Mutating a helical minibinder against a DUF5662 family protein

The target was a DUF5662 family protein from Haploplasma modicum, possibly a single domain of it: MSNVSRHLKTVFKHRREVRKACFKMGLYYQGLTHDLSKFSIKELKVGFKYSNGKQSPIENEKQELGYSYAWQHHQNKNPHHWEYWIDYKTVSPYESIAYGVKIPFKYVLEMVADFIGAGKTYNKKTWNKKMPLEYYLKTYPRRIYHKDTDKLLRYLFTLIARDSVSYTDSLKEIRKNKKKLKKLYENSSNFNI

The starting binder had 63 residues: MSEEELEKLRFKEGLKEMEKYMMKELEEAVKKVKKGDDDSIFDVLDIISFMIQIMYVVKQMKQ

Structure prediction before any mutation:
């Protein structure tokens, strides 16, 4: 299998797994349209040039150049990435700090589906429902989230990770309570759940 | 050949490989739909949408 074919297989598998998770949560449009920017010229070029079967093309581009235009393009086109919601605040004449804007509820749910889909794509045979929570906790210290978004993500990943409830039933529960959760999350100045 | 010309050639060859891969996957997805795998219709949709994008990109490169 060529590097191009390997890259495309990964892209389609990821999109399929995200679509399935989205559909279980009642996110039909977002499930169908997830990651369409991967078909852009900017992202396809990197996928074709840097795909090697060991690491993502993005990581390989970063190793060569020190940064990735494909990744910058991807995060700027996709509100289900935490980097899309970073803003900056001037704190002195010589310093700005980065902070996270509160992510709209529908994109938090798509982000949950994205964690699931990525996990299933790269850990196919070993994937289990606790992995999204584990990965979130592992990566959280080097990422920037609004406090309410962090609370919602932890709640959702914890629901999915429960021993007493199946993966599928946890997603159905999120779907069933979606309107109530959205209202509670988006209408509060200090989200608690 | 310049670095720009090499990049353009590599991308063009990548698109040809992508087209061959997509045709194979389309045939397989259609077979699954015929066998009653309803979820595979979304794979057919994805593959056709991606092939349309390839056609558009190739058309732009001929300018």
């Amino acid at each position: 299998m060529s590097n191009v074919s390997r890259h495309l297989k990964t892209v389609f598998k990821h999109r399929r797994e995200v679509r399935k998770a989205c559909f279980k949560m009642g996110l039909y449009y977002q499930g169908l349209t997830h990651d369409l920017s991967k078909f852009s010229i900017k992202e396809l070029k990197v996928g074709f040039k840097y795909s090697n079967g060991k690491q993502s093309p993005i990581e390989n581009e970063k190793q060569e150049l020190g940064y990735s235009y494909a990744w910058q393009h991807h995060q700027n086109k996709n509100p289900h990435h935490w980097e899309y919601w970073i803003d900056y605040k001037t704190v002195s004449p010589y310093e700005s700090i980065a902070y996270g804007v509160k992510i709209p509820f529908k994109y938090v749910l798509e982000m949950v589906a994205d964690f699931i889909g990525a996990g299933k794509t790269y850990n196919k045979k070993t994937w289990n429902k606790k992995m999204p929570l584990e990965y979130y906790l592992k990566t959280y210290p080097r990422r920037i989230y609004h406090k309410d978004t962090d609370k919602l993500l932890r709640y959702l990943f914890t629901l999915i990770a429960r021993d007493s409830v199946s993966y599928t039933d946890s997603l159905k529960e999120i779907r069933k309570n979606k309107k109530k959760l959205k209202k509670l999350y988006e209408n509060s100045s200090n989200f608690n759940i | 050949m310049s670095e720009e010309e090499l990049e353009k050639l590599r991308f063009k060859e990548g698109l040809k490989e992508m087209e061959k891969y997509m045709m194979k996957e389309l045939e397989e997805a259609v077979k699954k739909v015929k066998k009653g795998d309803d979820d595979s219709i979304f794979d057919v949709l994805d593959i056709i949408s991606f092939m349309i994008q390839i056609m558009y990109v190739v058309k732009q490169m001929k300018q």

The site was a largely helical face of the target, with a hydrophobic stretch formed by Leu8, Phe12, Phe39, Ile41, Leu44 and Phe48 and a basic flank of Arg15, Arg16 and Arg19. The binder laid two helices across it. The first brought Phe11, Met18, Tyr21 and Met22 to the surface, while the second contributed Phe42, Ile47, Phe50 and Val57, with Asp39, Asp43 and Asp46 paired to the arginines.

All structures and outcomes here are model predictions, and none was measured. Each trial was made on, and compared with, the best design so far, the incumbent.

Trial 1 changed Arg10 to Lys, in the binder's first helix, and predicted binding was essentially unchanged. The arginine had rested against the target's Lys49, putting like charges close together, whereas the lysine made no lasting contact. Losing both a little packing and a little repulsion may have evened out. The starting design stayed.

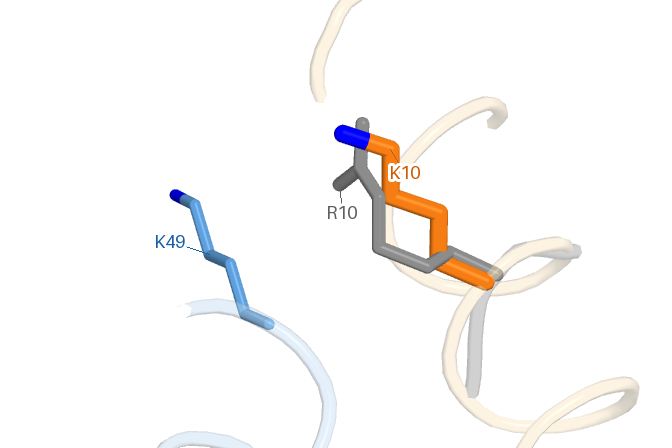
Arg10 to Lys is shown beside the target's Lys49, with the old side chain gray, the new one orange and target residues blue. Only one of the repeated predictions is pictured each time, with dashes for its possible hydrogen bonds; the discussion ignores those that don't recur across predictions.

In trial 2, Phe11 to Tyr was computed to be unfavorable. The phenylalanine, also on the first helix, sat among the target's Ile41, Leu44, Lys45 and Phe48, and the tyrosine no longer reached Ile41. A hydroxyl is costly to bury without a hydrogen-bond partner, which may be why it suited this mostly nonpolar spot poorly.

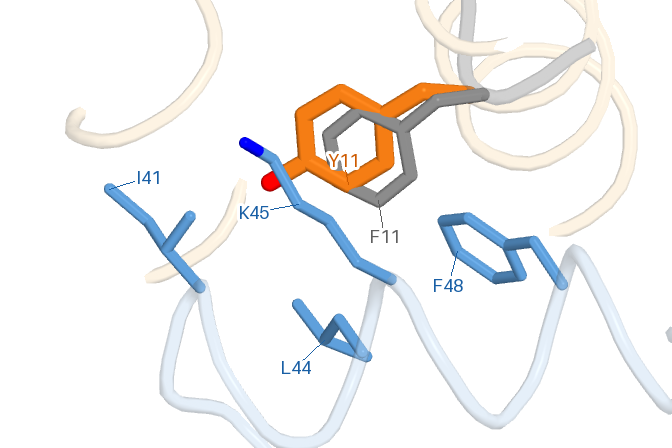
Phe11 to Tyr is shown with the target's Ile41, Leu44, Lys45 and Phe48.

Trial 3, Gly14 to Ser, came out ahead in the prediction and became the incumbent. Glycine had only grazed the target's Val4 and Phe48. Serine packed against Phe48, although the binder's neighboring Leu15 lost its contact with that ring. A small side chain plausibly filled a gap, and replacing glycine also tends to steady a helix.

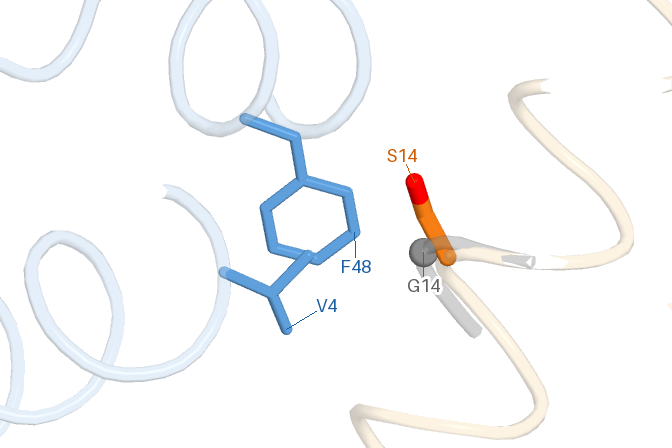
Gly14 to Ser is shown with the target's Val4 and Phe48.

Glu17 to Asp, in trial 4, was predicted to strengthen binding and was carried forward. The shorter acid stayed against the target's Val4 but gave up the hydrogen bond to Ser2. Further along the first helix, Met22 gained contact with the target's Leu8 and Met18 lost Leu44. The helix may have settled a little differently, though these contacts do not clearly explain the gain.

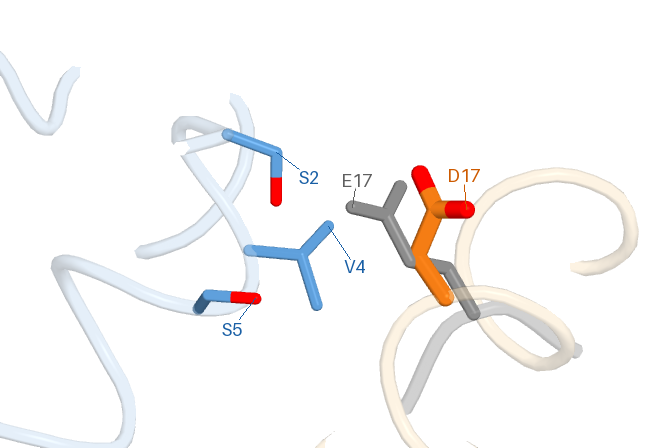
Glu17 to Asp is shown with the target's Ser2, Val4 and Ser5.

Trial 5 combined Phe11 to Tyr with Val57 to Phe, and the result was expected to be a much weaker binder. On the second helix, Phe57 extended valine's contact with the target's Ile41 to Lys45 and Phe48. Tyr11, however, lost Lys45 and held only Phe48. The first helix appeared to shift: Ser14 left the target's Phe48, Tyr21 left Leu8, and Asp17 traded Val4 for hydrogen bonds with Ser2. Trial 2 made the tyrosine a suspect, but this pair alone could not settle the matter.

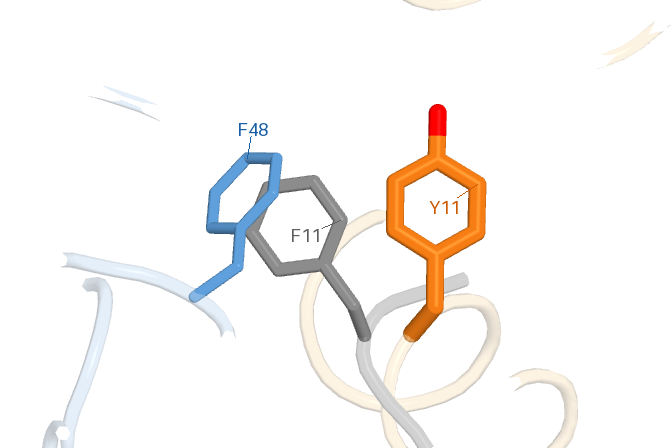
Phe11 to Tyr is shown near the target's Phe48, with the old binder laid onto the new pose.

Trial 6 paired Glu7 to Asp with Phe50 to Trp, and the calculation strongly disfavored it. Neither acid at position 7 held a steady contact in this background. Phe50, in the middle of the second helix, had been nestled among the target's Leu8, Phe12, Phe39 and Leu44, and tryptophan kept only the phenylalanines. The binder's Met22 also lost Leu8, Asp46 lost Phe12, and Gln53 lost a hydrogen bond to the backbone of Phe39. An oversized ring prying the surfaces apart is a likely reading, although neither mutation was tried alone.

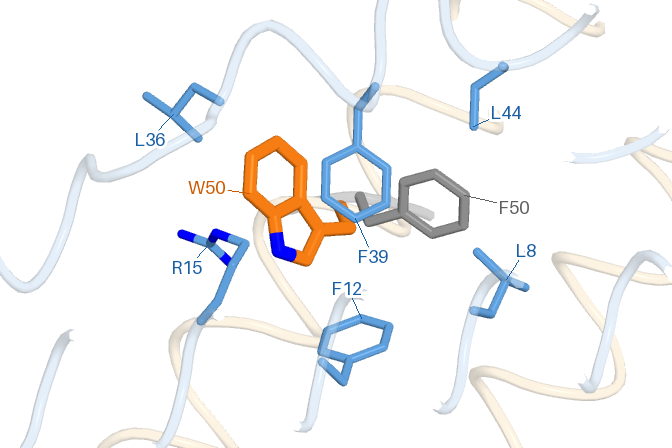
Phe50 to Trp is shown with the target's Leu8, Phe12, Arg15, Leu36, Phe39 and Leu44.

In trial 7, Asp17 to Lys was predicted to weaken binding sharply. Lysine still touched the target's Val4, and the only contact lost was between the binder's Met22 and Leu8. That seems little for so large an effect. Charge may matter more, since this face of the target is rich in lysine and arginine, and both acids had fared better at this position.

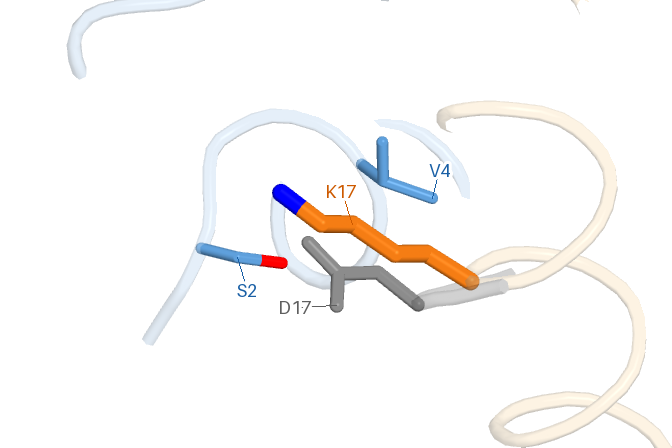
Asp17 to Lys is shown with the target's Ser2 and Val4.

Trial 8 made Phe11 to Tyr alone on the current incumbent, and it came out far behind in the prediction. The first helix changed just as in trial 5: Tyr11 kept only the target's Phe48, Ser14 and Tyr21 lost packing, and Asp17 turned to Ser2. The tyrosine was therefore enough to produce that rearrangement, and the new hydrogen bonds evidently did not compensate.

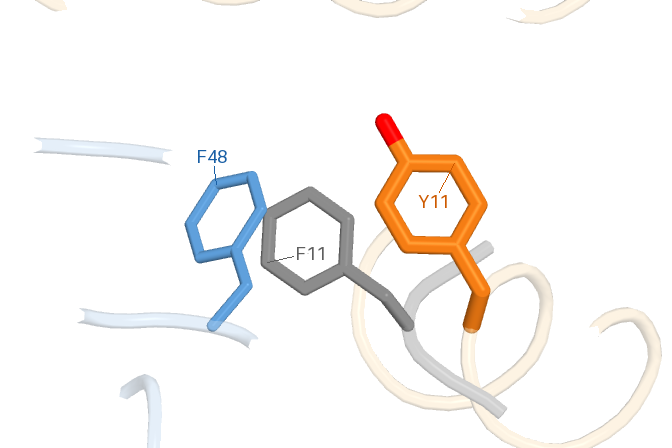
Phe11 to Tyr is shown with the target's Phe48, the old binder being superposed on the new pose.

Ile54 to Phe, in trial 9, was computed to be unfavorable. Isoleucine, on the second helix, only brushed the target's Leu44, while phenylalanine packed against both Leu44 and Phe39. Yet the binder's Met22 again came away from Leu8. A rigid ring may have bought local contact at the expense of the fit elsewhere.

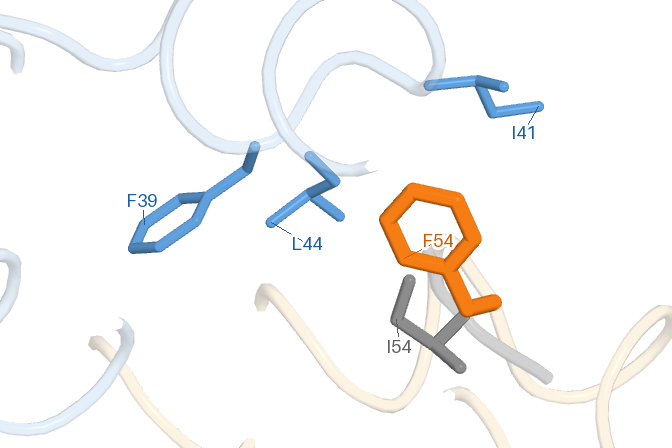
Ile54 to Phe is shown with the target's Phe39, Ile41 and Leu44.

Trial 10, Phe42 to Tyr, made no appreciable difference to the prediction and was not retained. Either ring, near the start of the second helix, lay against the target's Arg19, Phe23 and Leu32. Unlike position 11, this spot accepted a hydroxyl, perhaps because it could point toward solvent.

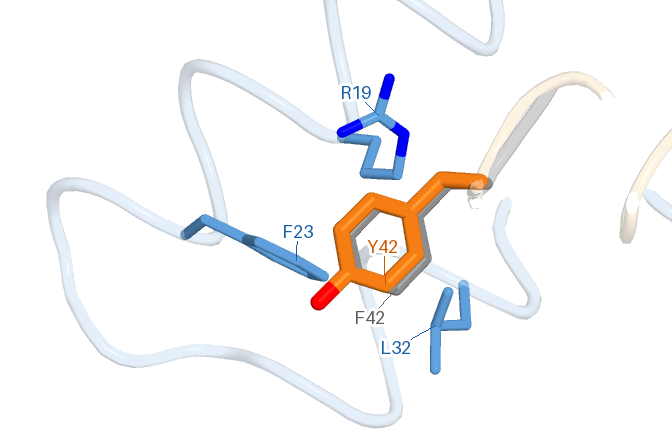
Phe42 to Tyr is shown with the target's Arg19, Phe23 and Leu32.

Trial 11 tested Val57 to Phe by itself, and the calculation placed it about level with the incumbent, which stayed. Both side chains touched only the target's Ile41, so the extra bulk found no new partner. This further implicated the tyrosine in trial 5.

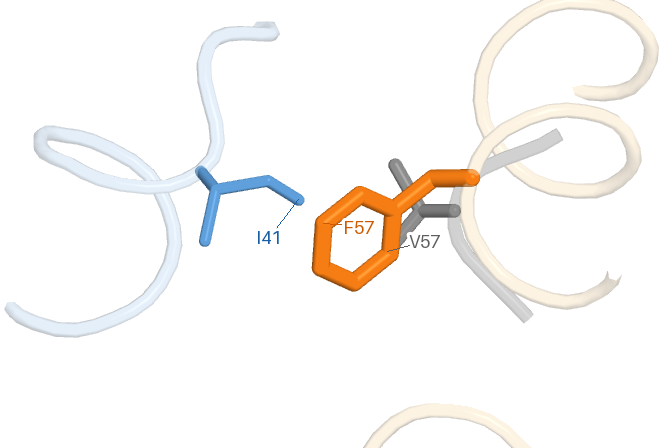
Val57 to Phe is shown beside the target's Ile41.

Trial 12 joined Met18 to Gly with Phe42 to Tyr. The pair was favored by the calculation, and both mutations entered the incumbent. Tyr42 kept the same partners as phenylalanine. Met18 had packed on the target's Leu8 and Phe48, whereas glycine merely skimmed Val4 and Leu8. The binder's Asp17 also lost Val4, and Tyr21 lost Lys9. Because Tyr42 alone had been neutral, the gain probably involved Gly18, by itself or in combination. Removing the methionine may have relieved crowding, but the contacts, which only diminished, do not explain the result.

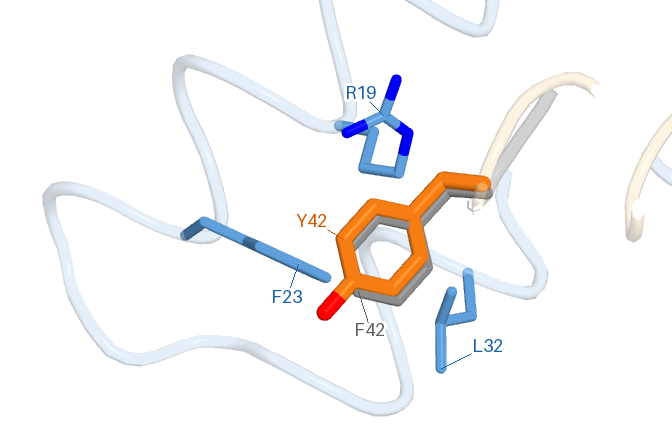
Phe42 to Tyr, one of the two mutations, is shown against the target's Arg19, Phe23 and Leu32.

With Ile54 to Met in trial 13, predicted binding stayed about the same, and isoleucine was kept. Methionine made fuller contact with the target's Leu44 and disturbed nothing else. A flexible nonpolar chain seemed easier to accommodate here than the ring of trial 9, without offering an advantage.

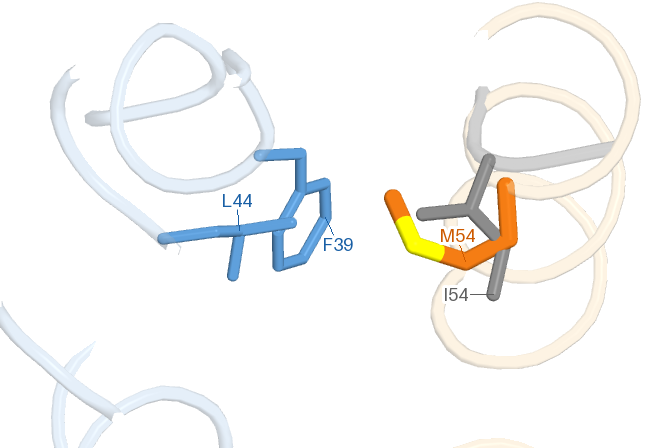
Ile54 to Met is shown with the target's Phe39 and Leu44.

Trial 14 combined Arg10 to Lys with Val57 to Phe, was computed to be roughly neutral, and was set aside. Neither basic residue at position 10 engaged the target steadily, and Phe57 simply took over valine's contact with Ile41, much as when it was tried alone.

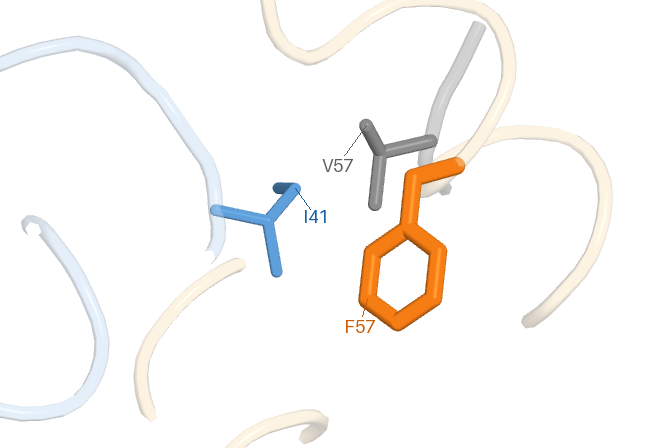
Val57 to Phe, from the double mutant, is shown with the target's Ile41.

In trial 15, Phe11 to Tyr with Val57 to Phe, now in the Gly18 and Tyr42 background, was strongly disfavored by the calculation. Phe11 had been packing against the target's Ile41, Leu44, Lys45 and Phe48, and tyrosine retained only Lys45. Position 57 still touched Ile41. Given the earlier single mutations, the loss most likely came from position 11 leaving its hydrophobic partners.

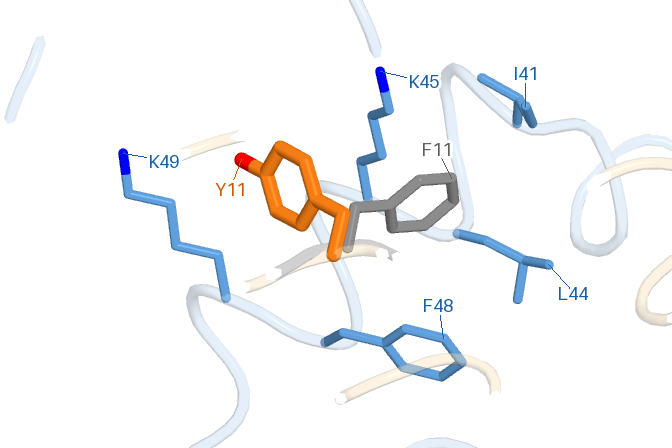
Phe11 to Tyr is shown with the target's Ile41, Leu44, Lys45, Phe48 and Lys49.

Arg10 to Lys alone, in trial 16, left the prediction about where it was. Neither side chain had a persistent partner on the target, so the exchange preserved the charge and altered no contact. Arginine remained.

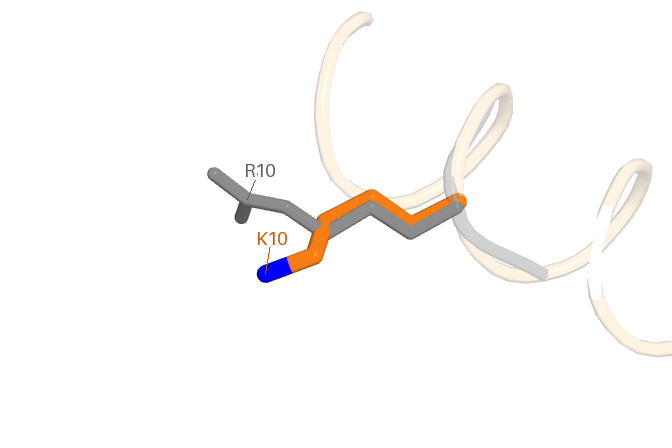
Arg10 to Lys is shown with no target residue close enough to draw.

Trial 17, Ile54 to Arg, was expected to give a weaker binder. Arginine lost even the light touch on the target's Leu44, and a new contact between the binder's Gln60 and Ile41 did not make up for the change. A positive charge is probably a poor match for a hydrophobic patch on an already basic surface.

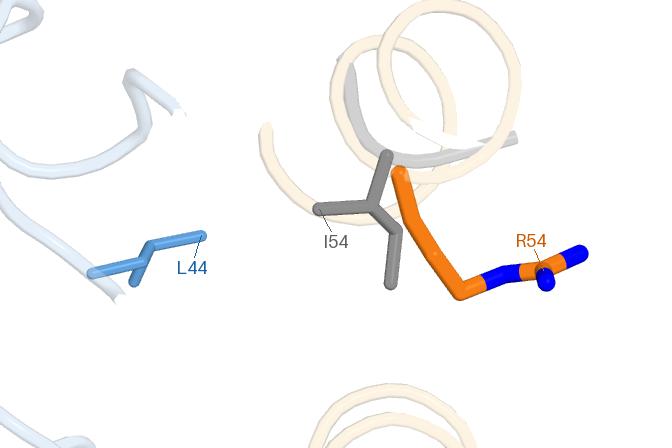
Ile54 to Arg is shown beside the target's Leu44.

In trial 18, Ser14 to Ala was predicted to bind about as well as the incumbent, so serine stayed. Alanine packed on the target's Phe48 just as serine did. This suggests that the gain in trial 3 came from having a small side chain, with the hydroxyl adding little.

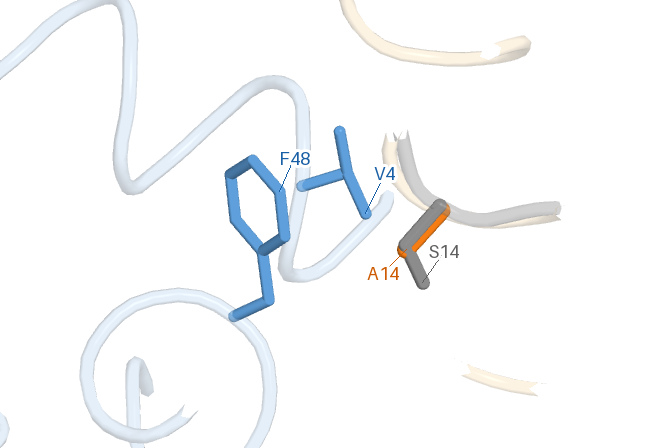
Ser14 to Ala is shown with the target's Val4 and Phe48.

The best design was the one from trial 12, carrying Gly14 to Ser, Glu17 to Asp, Met18 to Gly and Phe42 to Tyr. It had a confidently modelled interface and was expected to be a much stronger binder than the start: MSEEELEKLRFKESLKDGEKYMMKELEEAVKKVKKGDDDSIYDVLDIISFMIQIMYVVKQMKQ

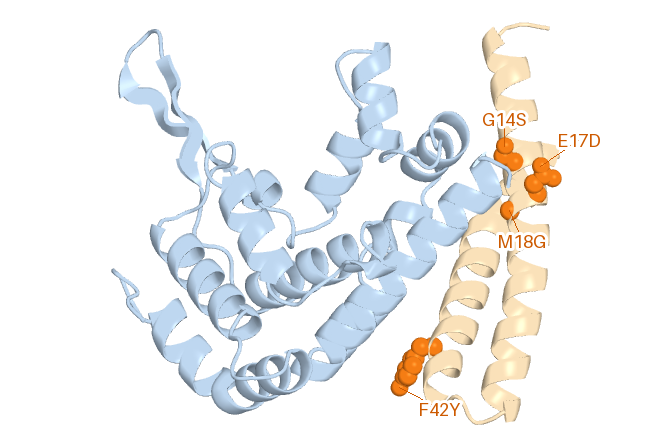
The final complex is shown with the target pale blue, the binder pale orange and the side chains that differ from the start as orange spheres.

For this target, the predictions favor closely fitted nonpolar groups on the hydrophobic stretch. The binder's Phe11 lies against Ile41, Leu44, Lys45 and Phe48, and Phe50 against Leu8, Phe12, Phe39 and Leu44, supported by the binder's Tyr21, Met22, Ile47 and Gln53. Its Asp39, Asp43 and Asp46 form salt bridges to the arginine flank, though these were never varied. Along the first helix, the calculations prefer serine or alanine at 14, aspartate at 17, and glycine at 18, the last tested only alongside Tyr42. They accept phenylalanine or tyrosine at 42, isoleucine or methionine at 54, valine or phenylalanine at 57, and either arginine or lysine at 10. They argue against tyrosine at 11, lysine at 17, phenylalanine or arginine at 54 and, less certainly, tryptophan at 50.